Shaping a nanobody against a plant HscB domain

The starting design is a 125-residue nanobody with no well-defined way of sitting on its target, a flowering-plant protein containing the C-terminal oligomerisation domain of the co-chaperone HscB. All structures and binding outcomes here are computed predictions, and none comes from an experiment.

Target sequence: MQLEGAHVDEEQTVSDPELLAEIMEIREAVEEVANPPALQQIQFQVKGSLDHWSKSFENAFKKRKFKEAITSIQRMTYYSRINEEIMRKL

Starting nanobody: QVQLQESGGGLVQPGGSLRLSCAASGFNLSDYAMGWFRQAPGKEREFVAASYQKFGPTNYADSVKGRFTISTDNAKNTVYLQMNSLNSGDTAVYYCAALDVLGPLVDDGDVEEYWGQGTQVTVSS

Backbone model:
């Protein structure tokens, strides 16, 4: 536990418990699944999420809503790492 | 001490081409979202192009799609904007912008954004 310093962004830490739970569930499913059709189904959903957040980034960045743009990039990073794990197993 | 320095602007005839450069120092381009904006006299600064290297290069304003290309050279820590088929509507000061997407938590919660001083592009008509 090293929270010493200035501020912890409570909204960033707490505001996405549902996202973090979703990410954990997807990673566990990818870890447990061995057959390619099931992995490809998970990959389809992950790529849909990547596309969603890529469009969110574009909209936020062009409107100079930079906090939203960074949020979109951070979410895409989670899904991109999952997609890389799927690709290694396929 | 993040710094962005634009260059490559100038006077060009309609239909011509220019390549803008944005040299970055103090950070690694691969960890930043990079973009180009422009501001014509009497208008608000508007989006031109954006890229975050990890997910592919490019989002473009509708007015420049097919004519402009954003790209990067990591060895030179430089982002470029290739501008083709220029017209008088492209006359503006062009600004490079960088967003720190992987930096540490910031005490005041502000997004760390960085801007260059701009480079003038003038398309003669």
């Amino acid at each position: 536990m090293q929270l010493e310093g200035a501020h912890v962004d409570e909204e960033q830490t707490v505001s996405d418990p549902e996202l973090l739970a979703e990410i954990m569930e997807i990673r566990e499913a990818v870890e447990e699944v061995a057959n390619p059709p099931a992995l490809q189904q998970i990959q389809f959903q992950v790529k849909g999420s990547l596309d969603h957040w890529s469009k969110s980034f574009e909209n936020a960045f062009k409107k100079r809503k930079f906090k939203e743009a960074i949020t979109s990039i951070q979410r895409m990073t989670y899904y991109s790492r999952i997609n890389e794990e799927i690709m290694r197993k396929l | 001490q993040v710094q962005l320095q634009e260059s490559g602007g100038g006077l060009v005839q309609p239909g011509g081409s220019l390549r803008l450069s944005c040299a970055a120092s103090g950070f690694n381009l691969s960890d930043y979202a990079m973009g180009w904006f422009r501001q014509a006299p009497g208008k608000e600064r508007e989006f031109v192009a954006a890229s975050y290297q990890k997910f592919g290069p490019t989002n473009y304003a509708d007015s420049v799609k097919g004519r402009f290309t954003i790209s990067t050279d990591n060895a030179k820590n430089t982002v470029y904007l290739q501008m083709n088929s220029l017209n008088s509507g492209d006359t503006a000061v062009y600004y490079c912008a960088a967003l720190d997407v992987l930096g540490p938590l910031v005490d005041d919660g502000d997004v760390e954004e960085y801007w260059g001083q701009g480079t003038q592009v003038t398309v003669s008509s």

Numbering is sequential along each chain and follows no antibody scheme. Every swap is in the nanobody, and each mutant is compared with the parent, the best design so far.

The first mutant combines Gly35Asn in CDR1 with Asn59Pro in CDR2, and predicted affinity falls. Proline restricts the backbone and asparagine adds bulk where glycine has none, but with no reliable pose before or after, neither can be singled out.

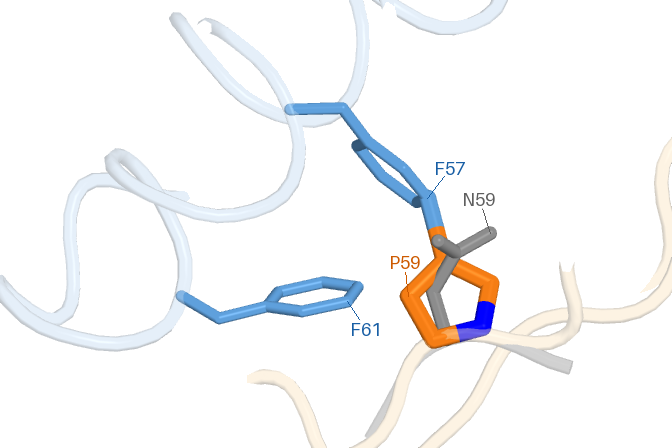
Asn59Pro near target Phe57 and Phe61, with the parent laid onto the new pose, the old side chain gray, the new one orange and target residues blue. Each close-up shows one of several predicted models, with close polar atoms joined by dashes; the text follows the consensus of the predictions, so the two can differ.

Gly35Asp with Tyr52Asn, in CDR2, is predicted to be harmful. The pair introduces a charge and removes an aromatic ring. Placement stays uncertain, so contacts offer no explanation.

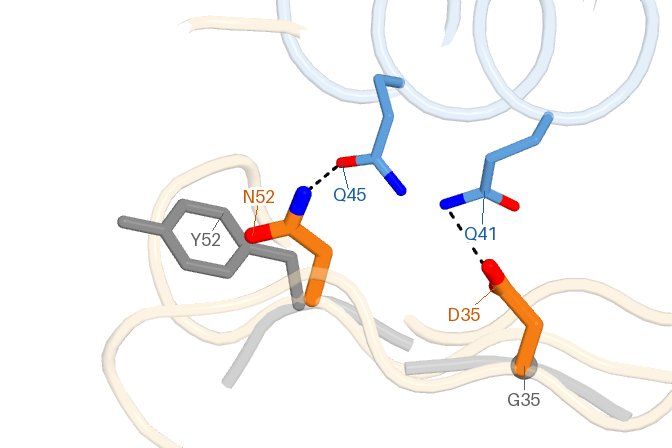
Tyr52Asn and Gly35Asp with target Gln41 and Gln45, the parent laid onto the new pose.

Leu99Gly, in CDR3, lowers predicted affinity. There is still no dependable pose, but this lone swap suggests that leucine supplies useful bulk or backbone restraint.

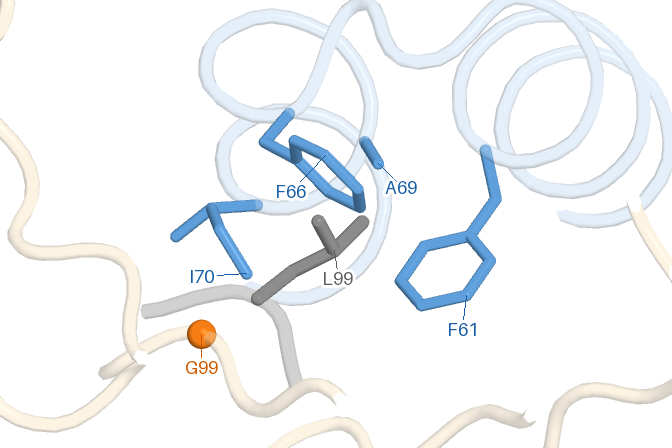
Leu99Gly with target Phe61, Phe66, Ala69 and Ile70.

With Leu99Phe and Val101Ile, predicted affinity falls. Both enlarge hydrophobic side chains in CDR3, yet the extra surface does not settle the nanobody onto the target.

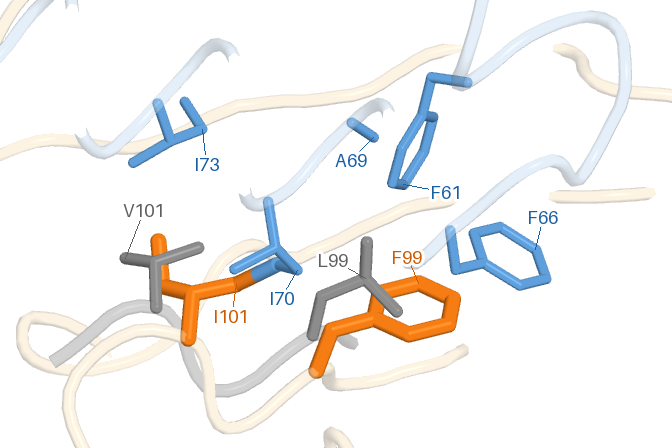
Leu99Phe and Val101Ile with target Phe61, Phe66, Ile70 and Ile73.

Tyr52Asp plus Phe55Ser is predicted to be harmful. CDR2 trades aromatic rings for small polar groups, possibly losing surface it could bury, though the pose is too uncertain to tell.

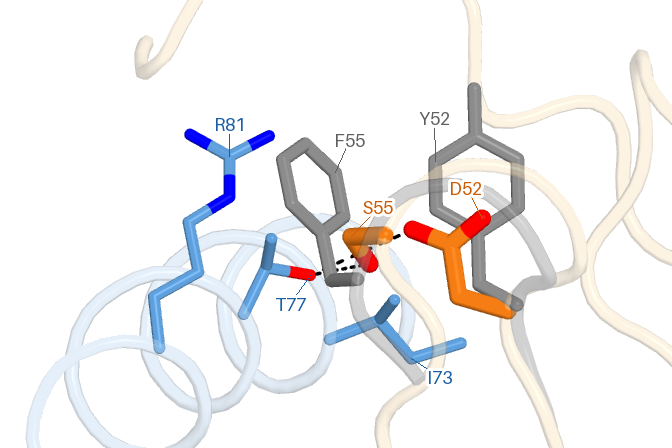
Tyr52Asp and Phe55Ser with target Ile73, Thr77 and Arg81, the parent laid onto the new pose.

Asp107Ser, in CDR3, is predicted to be harmless but no help. It removes a negative charge, and the serine finds no consistent partner on the target. The parent stays.

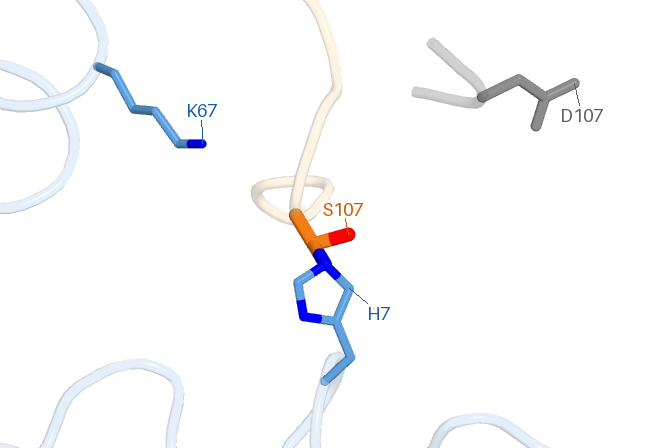
Asp107Ser with target His7 and Lys67, the parent laid onto the new pose.

Tyr52Phe leaves predicted affinity about level and the pose unresolved. It removes only the hydroxyl, which therefore seems dispensable in this parent. The tyrosine is retained.

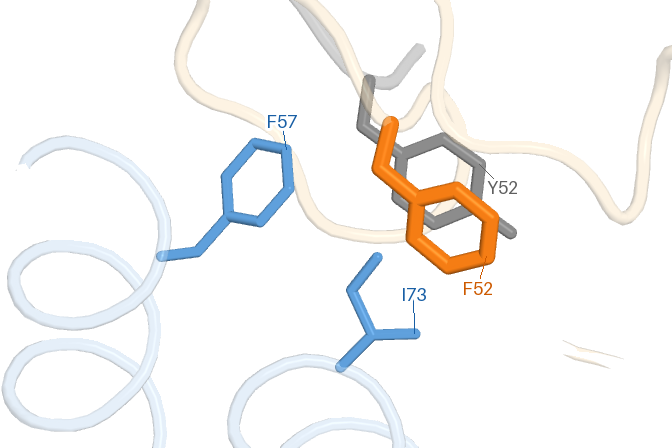
Tyr52Phe with target Phe57 and Ile73.

For Asn59Arg with Val101Leu, the prediction is a loss of affinity. CDR2 gains a long, positive side chain and CDR3 a larger hydrophobic one, with no trustworthy contacts to show which matters.

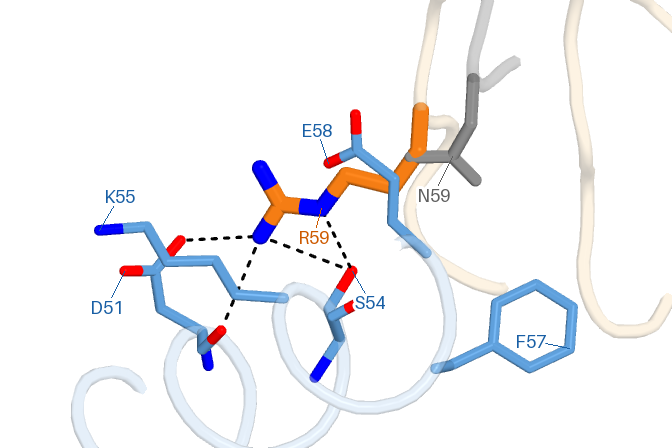
Asn59Arg with target Asp51, Ser54, Phe57 and Glu58.

Phe55Leu with Leu105Asn is predicted to be helpful. A pose now emerges, in which Leu55 of CDR2 rests against target Met76, while Asn105 of CDR3 makes no lasting contact. Leucine may fit beside methionine more easily than a rigid ring does, but the swaps arrive together and share the credit. This mutant becomes the parent.

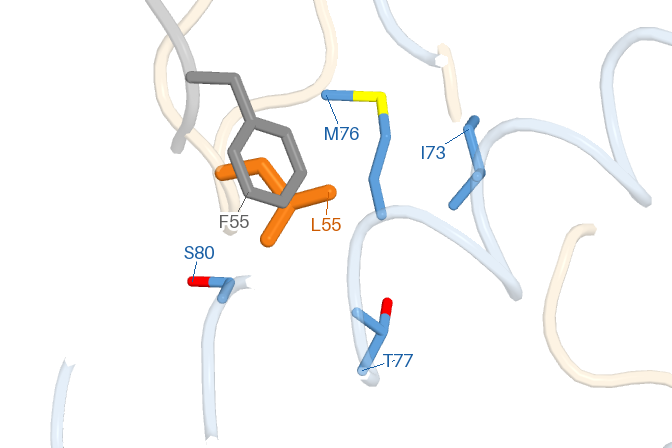
Phe55Leu with target Ile73, Met76, Thr77 and Ser80.

Asn105Val makes little difference to predicted affinity. Neither residue engages the target consistently, and although the nanobody's Leu55 picks up target Thr77, the swap is not kept.

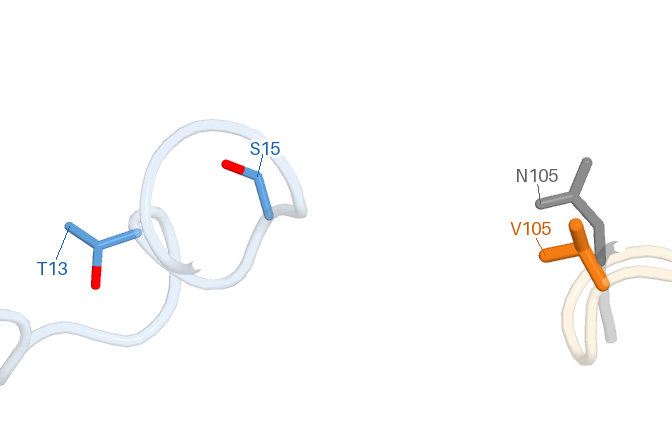
Asn105Val with target Thr13 and Ser15.

Met34Trp in CDR1 with Asn105Thr is predicted to be roughly neutral. Tryptophan only grazes target Phe61, as methionine does, and threonine stays as unengaged as asparagine. A bigger side chain need not make a bigger interface, and the parent is unchanged.

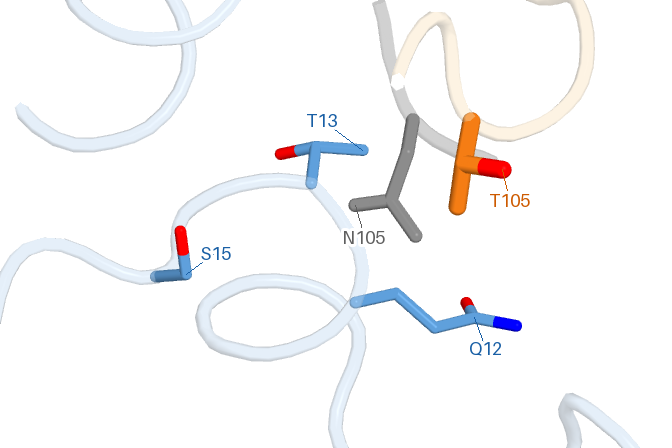
Asn105Thr with target Gln12, Thr13 and Ser15.

With Pro57Ile, in CDR2, predicted affinity rises sharply. Proline lies against target Met76, whereas isoleucine keeps that contact and also reaches target Phe57, which the nanobody's Ala50 stops touching. The branched side chain probably bridges these hydrophobic residues better, and removing proline may also let the backbone adjust. This swap earns the gain alone and is carried forward.

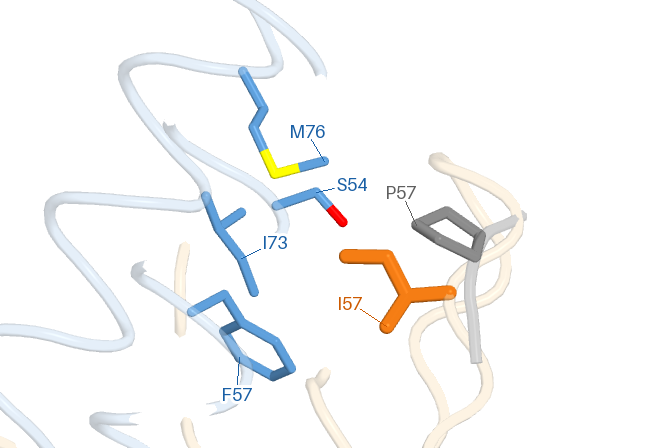
Pro57Ile with target Ser54, Phe57, Ile73 and Met76.

Leu99Ala is predicted to be harmful. The parent's leucine nestles among target Phe61, Phe66 and Ile70, but alanine reaches only Phe66. Shortening the side chain likely leaves this hydrophobic patch underfilled, in keeping with the earlier glycine result.

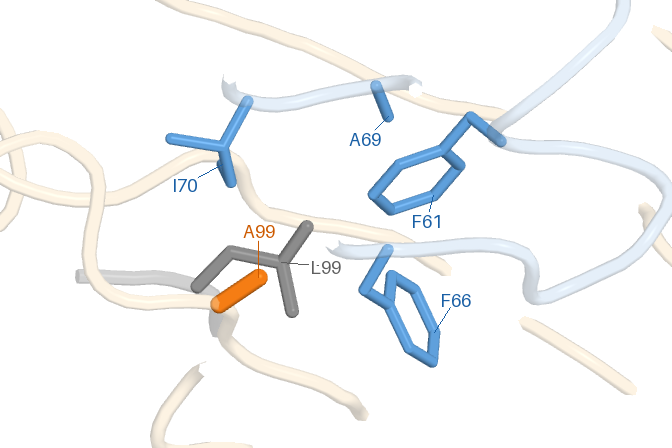
Leu99Ala with target Phe61, Phe66, Ala69 and Ile70.

Val106Ile and Glu113Lys, both in CDR3, send predicted affinity steeply down. Nanobody position 106 still touches target Ile70, and position 113 still touches target Phe66, so the contacts do not explain the drop. Reversing a charge near the target's Arg64 and Lys67 could be unfavorable, but this pair cannot establish that.

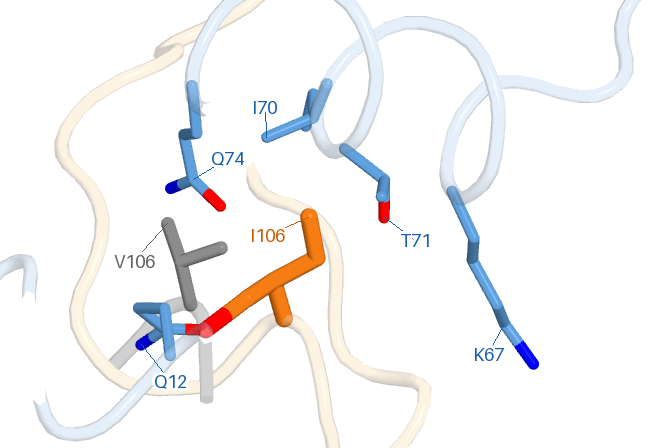
Val106Ile with target Lys67, Ile70, Thr71 and Gln74, the parent laid onto the new pose.

Tyr52His with Val106Ile lowers predicted affinity. The pose shifts: histidine keeps tyrosine's contact with target Ile73, while position 106 moves from target Ile70 to Gln74. The nanobody's Val101 gains target Ile70 and its Asp107 hydrogen-bonds to target Ser15, but framework Trp115 loses target Arg64. New contacts evidently need not mean a better fit. Val106Ile appears in both of these losing mutants, which makes it suspect without isolating it.

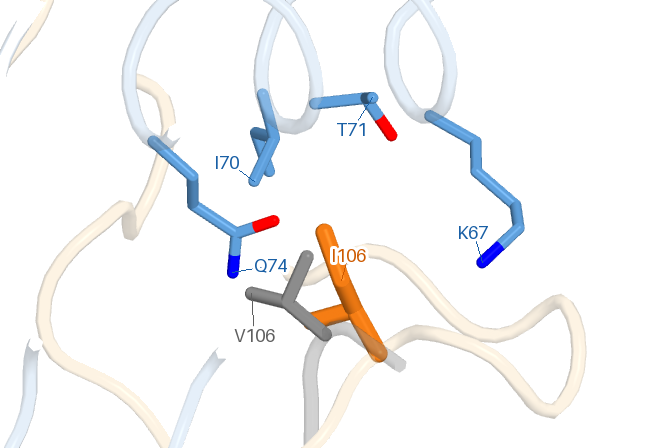
Val106Ile with target Lys67, Ile70, Thr71 and Gln74.

Leu102Arg with Asn105Val, both in CDR3, is predicted to be helpful. Neither old side chain holds the target steadily. Now Arg102 brushes target Gln74, and Val105 lies against target Lys67 and Ile70. The nanobody's Val101 also meets Ile70, and the backbones of its Val101 and Gly103 hydrogen-bond to target Gln74, although framework Phe37 loses target Phe66.

Asn105Val alone is neutral in an earlier parent, so its value may depend on its surroundings. Perhaps arginine, which tolerates water better than leucine, favors a loop arrangement that brings valine and backbone to the target. Both swaps pass into the new parent.

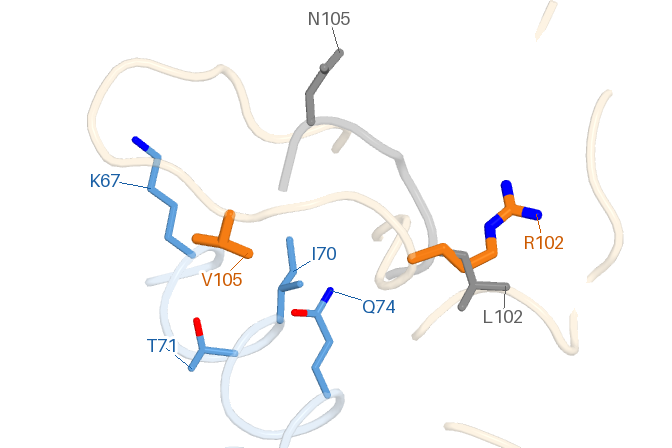
Leu102Arg and Asn105Val with target Lys67, Ile70, Thr71 and Gln74.

Leu99Tyr is predicted to be very harmful. Leucine's contacts with target Phe61, Phe66 and Ile70 give way to a complex with no reliable pose. The larger ring and its polar hydroxyl probably cannot fit this patch. Together with the glycine, alanine and phenylalanine mutants, this suggests a site with a narrow size preference.

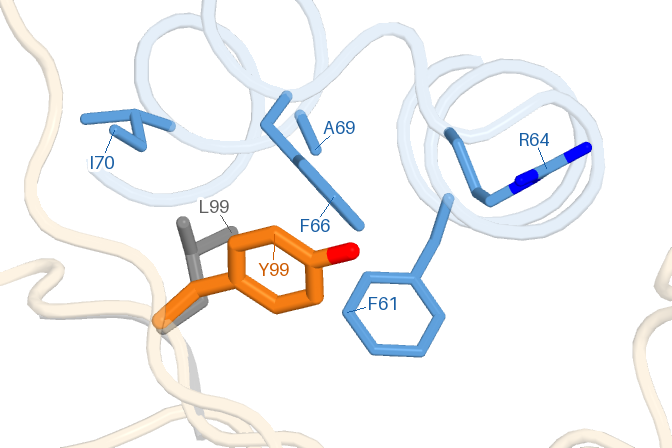
Leu99Tyr with target Phe61, Phe66, Ala69 and Ile70, the mutant laid onto the parent's pose.

Ala50Ile with Tyr52Val, in CDR2, makes predicted affinity fall heavily. Position 50 keeps target Phe61, position 52 keeps target Ile73, and both add target Phe57. However, the pose shifts. The nanobody's Asn59 gains a hydrogen bond to target Glu58, but its Ala33 loses target Phe57, and its Val101 loses both the Ile70 contact and the backbone bond to Gln74. Redistributing bulk in CDR2 seems to unseat part of CDR3.

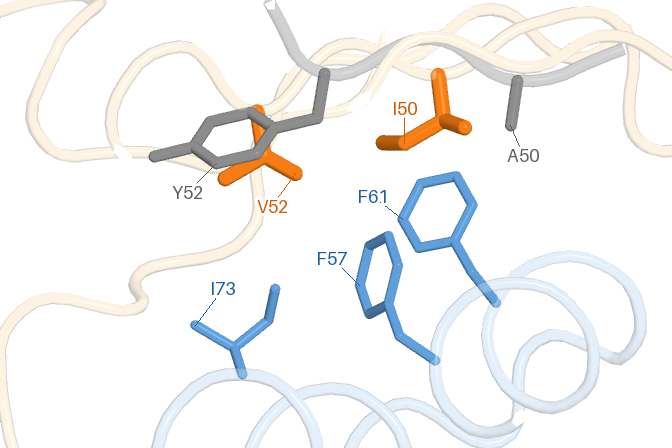
Ala50Ile and Tyr52Val with target Phe57, Phe61 and Ile73.

The best design overall is thus the parent carrying Phe55Leu, Pro57Ile, Leu102Arg and Leu105Val, the last reached by way of asparagine. It has a well-defined modelled interface and far higher predicted affinity than the start.

Final nanobody: QVQLQESGGGLVQPGGSLRLSCAASGFNLSDYAMGWFRQAPGKEREFVAASYQKLGITNYADSVKGRFTISTDNAKNTVYLQMNSLNSGDTAVYYCAALDVRGPVVDDGDVEEYWGQGTQVTVSS

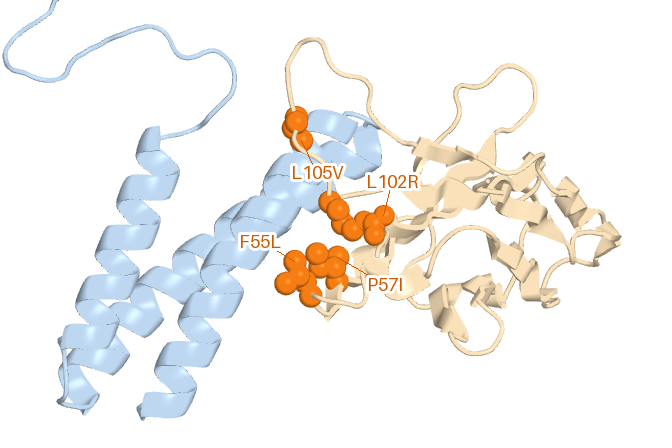
The whole final complex, with the target pale blue, the nanobody pale orange and side chains that differ from the start as orange spheres.

On this target, the predictions favor closely fitted hydrophobic side chains over a largely helical surface. The nanobody's Leu99 covers target Phe61, Phe66 and Ile70, its Ile57 spans target Phe57 and Met76, and its Leu55 meets target Ile73 and Met76. Position 52 appears to suit an aromatic ring against target Ile73, with a small alanine at 50 beside target Phe61. Framework Phe37, Phe47 and Trp115 extend the aromatic cover across the target's stretch from Phe61 to Phe66.

In CDR3, the predictions favor compact valines at 101, 105 and 111 around target Ile70, with arginine at 102 accompanying Val105. The loop's hydrogen bonds come from its backbone, at 101 and 103 to target Gln74 and at 106, 107 and 109 to target Lys67, so its shape likely matters as much as its side chains.

The clearest things to avoid are shrinking the nanobody's Leu99, replacing it with tyrosine, and returning to proline at 57. Small or more polar replacements at 52, extra bulk at 35, 50, 101 or 106, proline or arginine at 59, and lysine at 113 also accompany predicted losses, though only in paired swaps, so those warnings are less certain.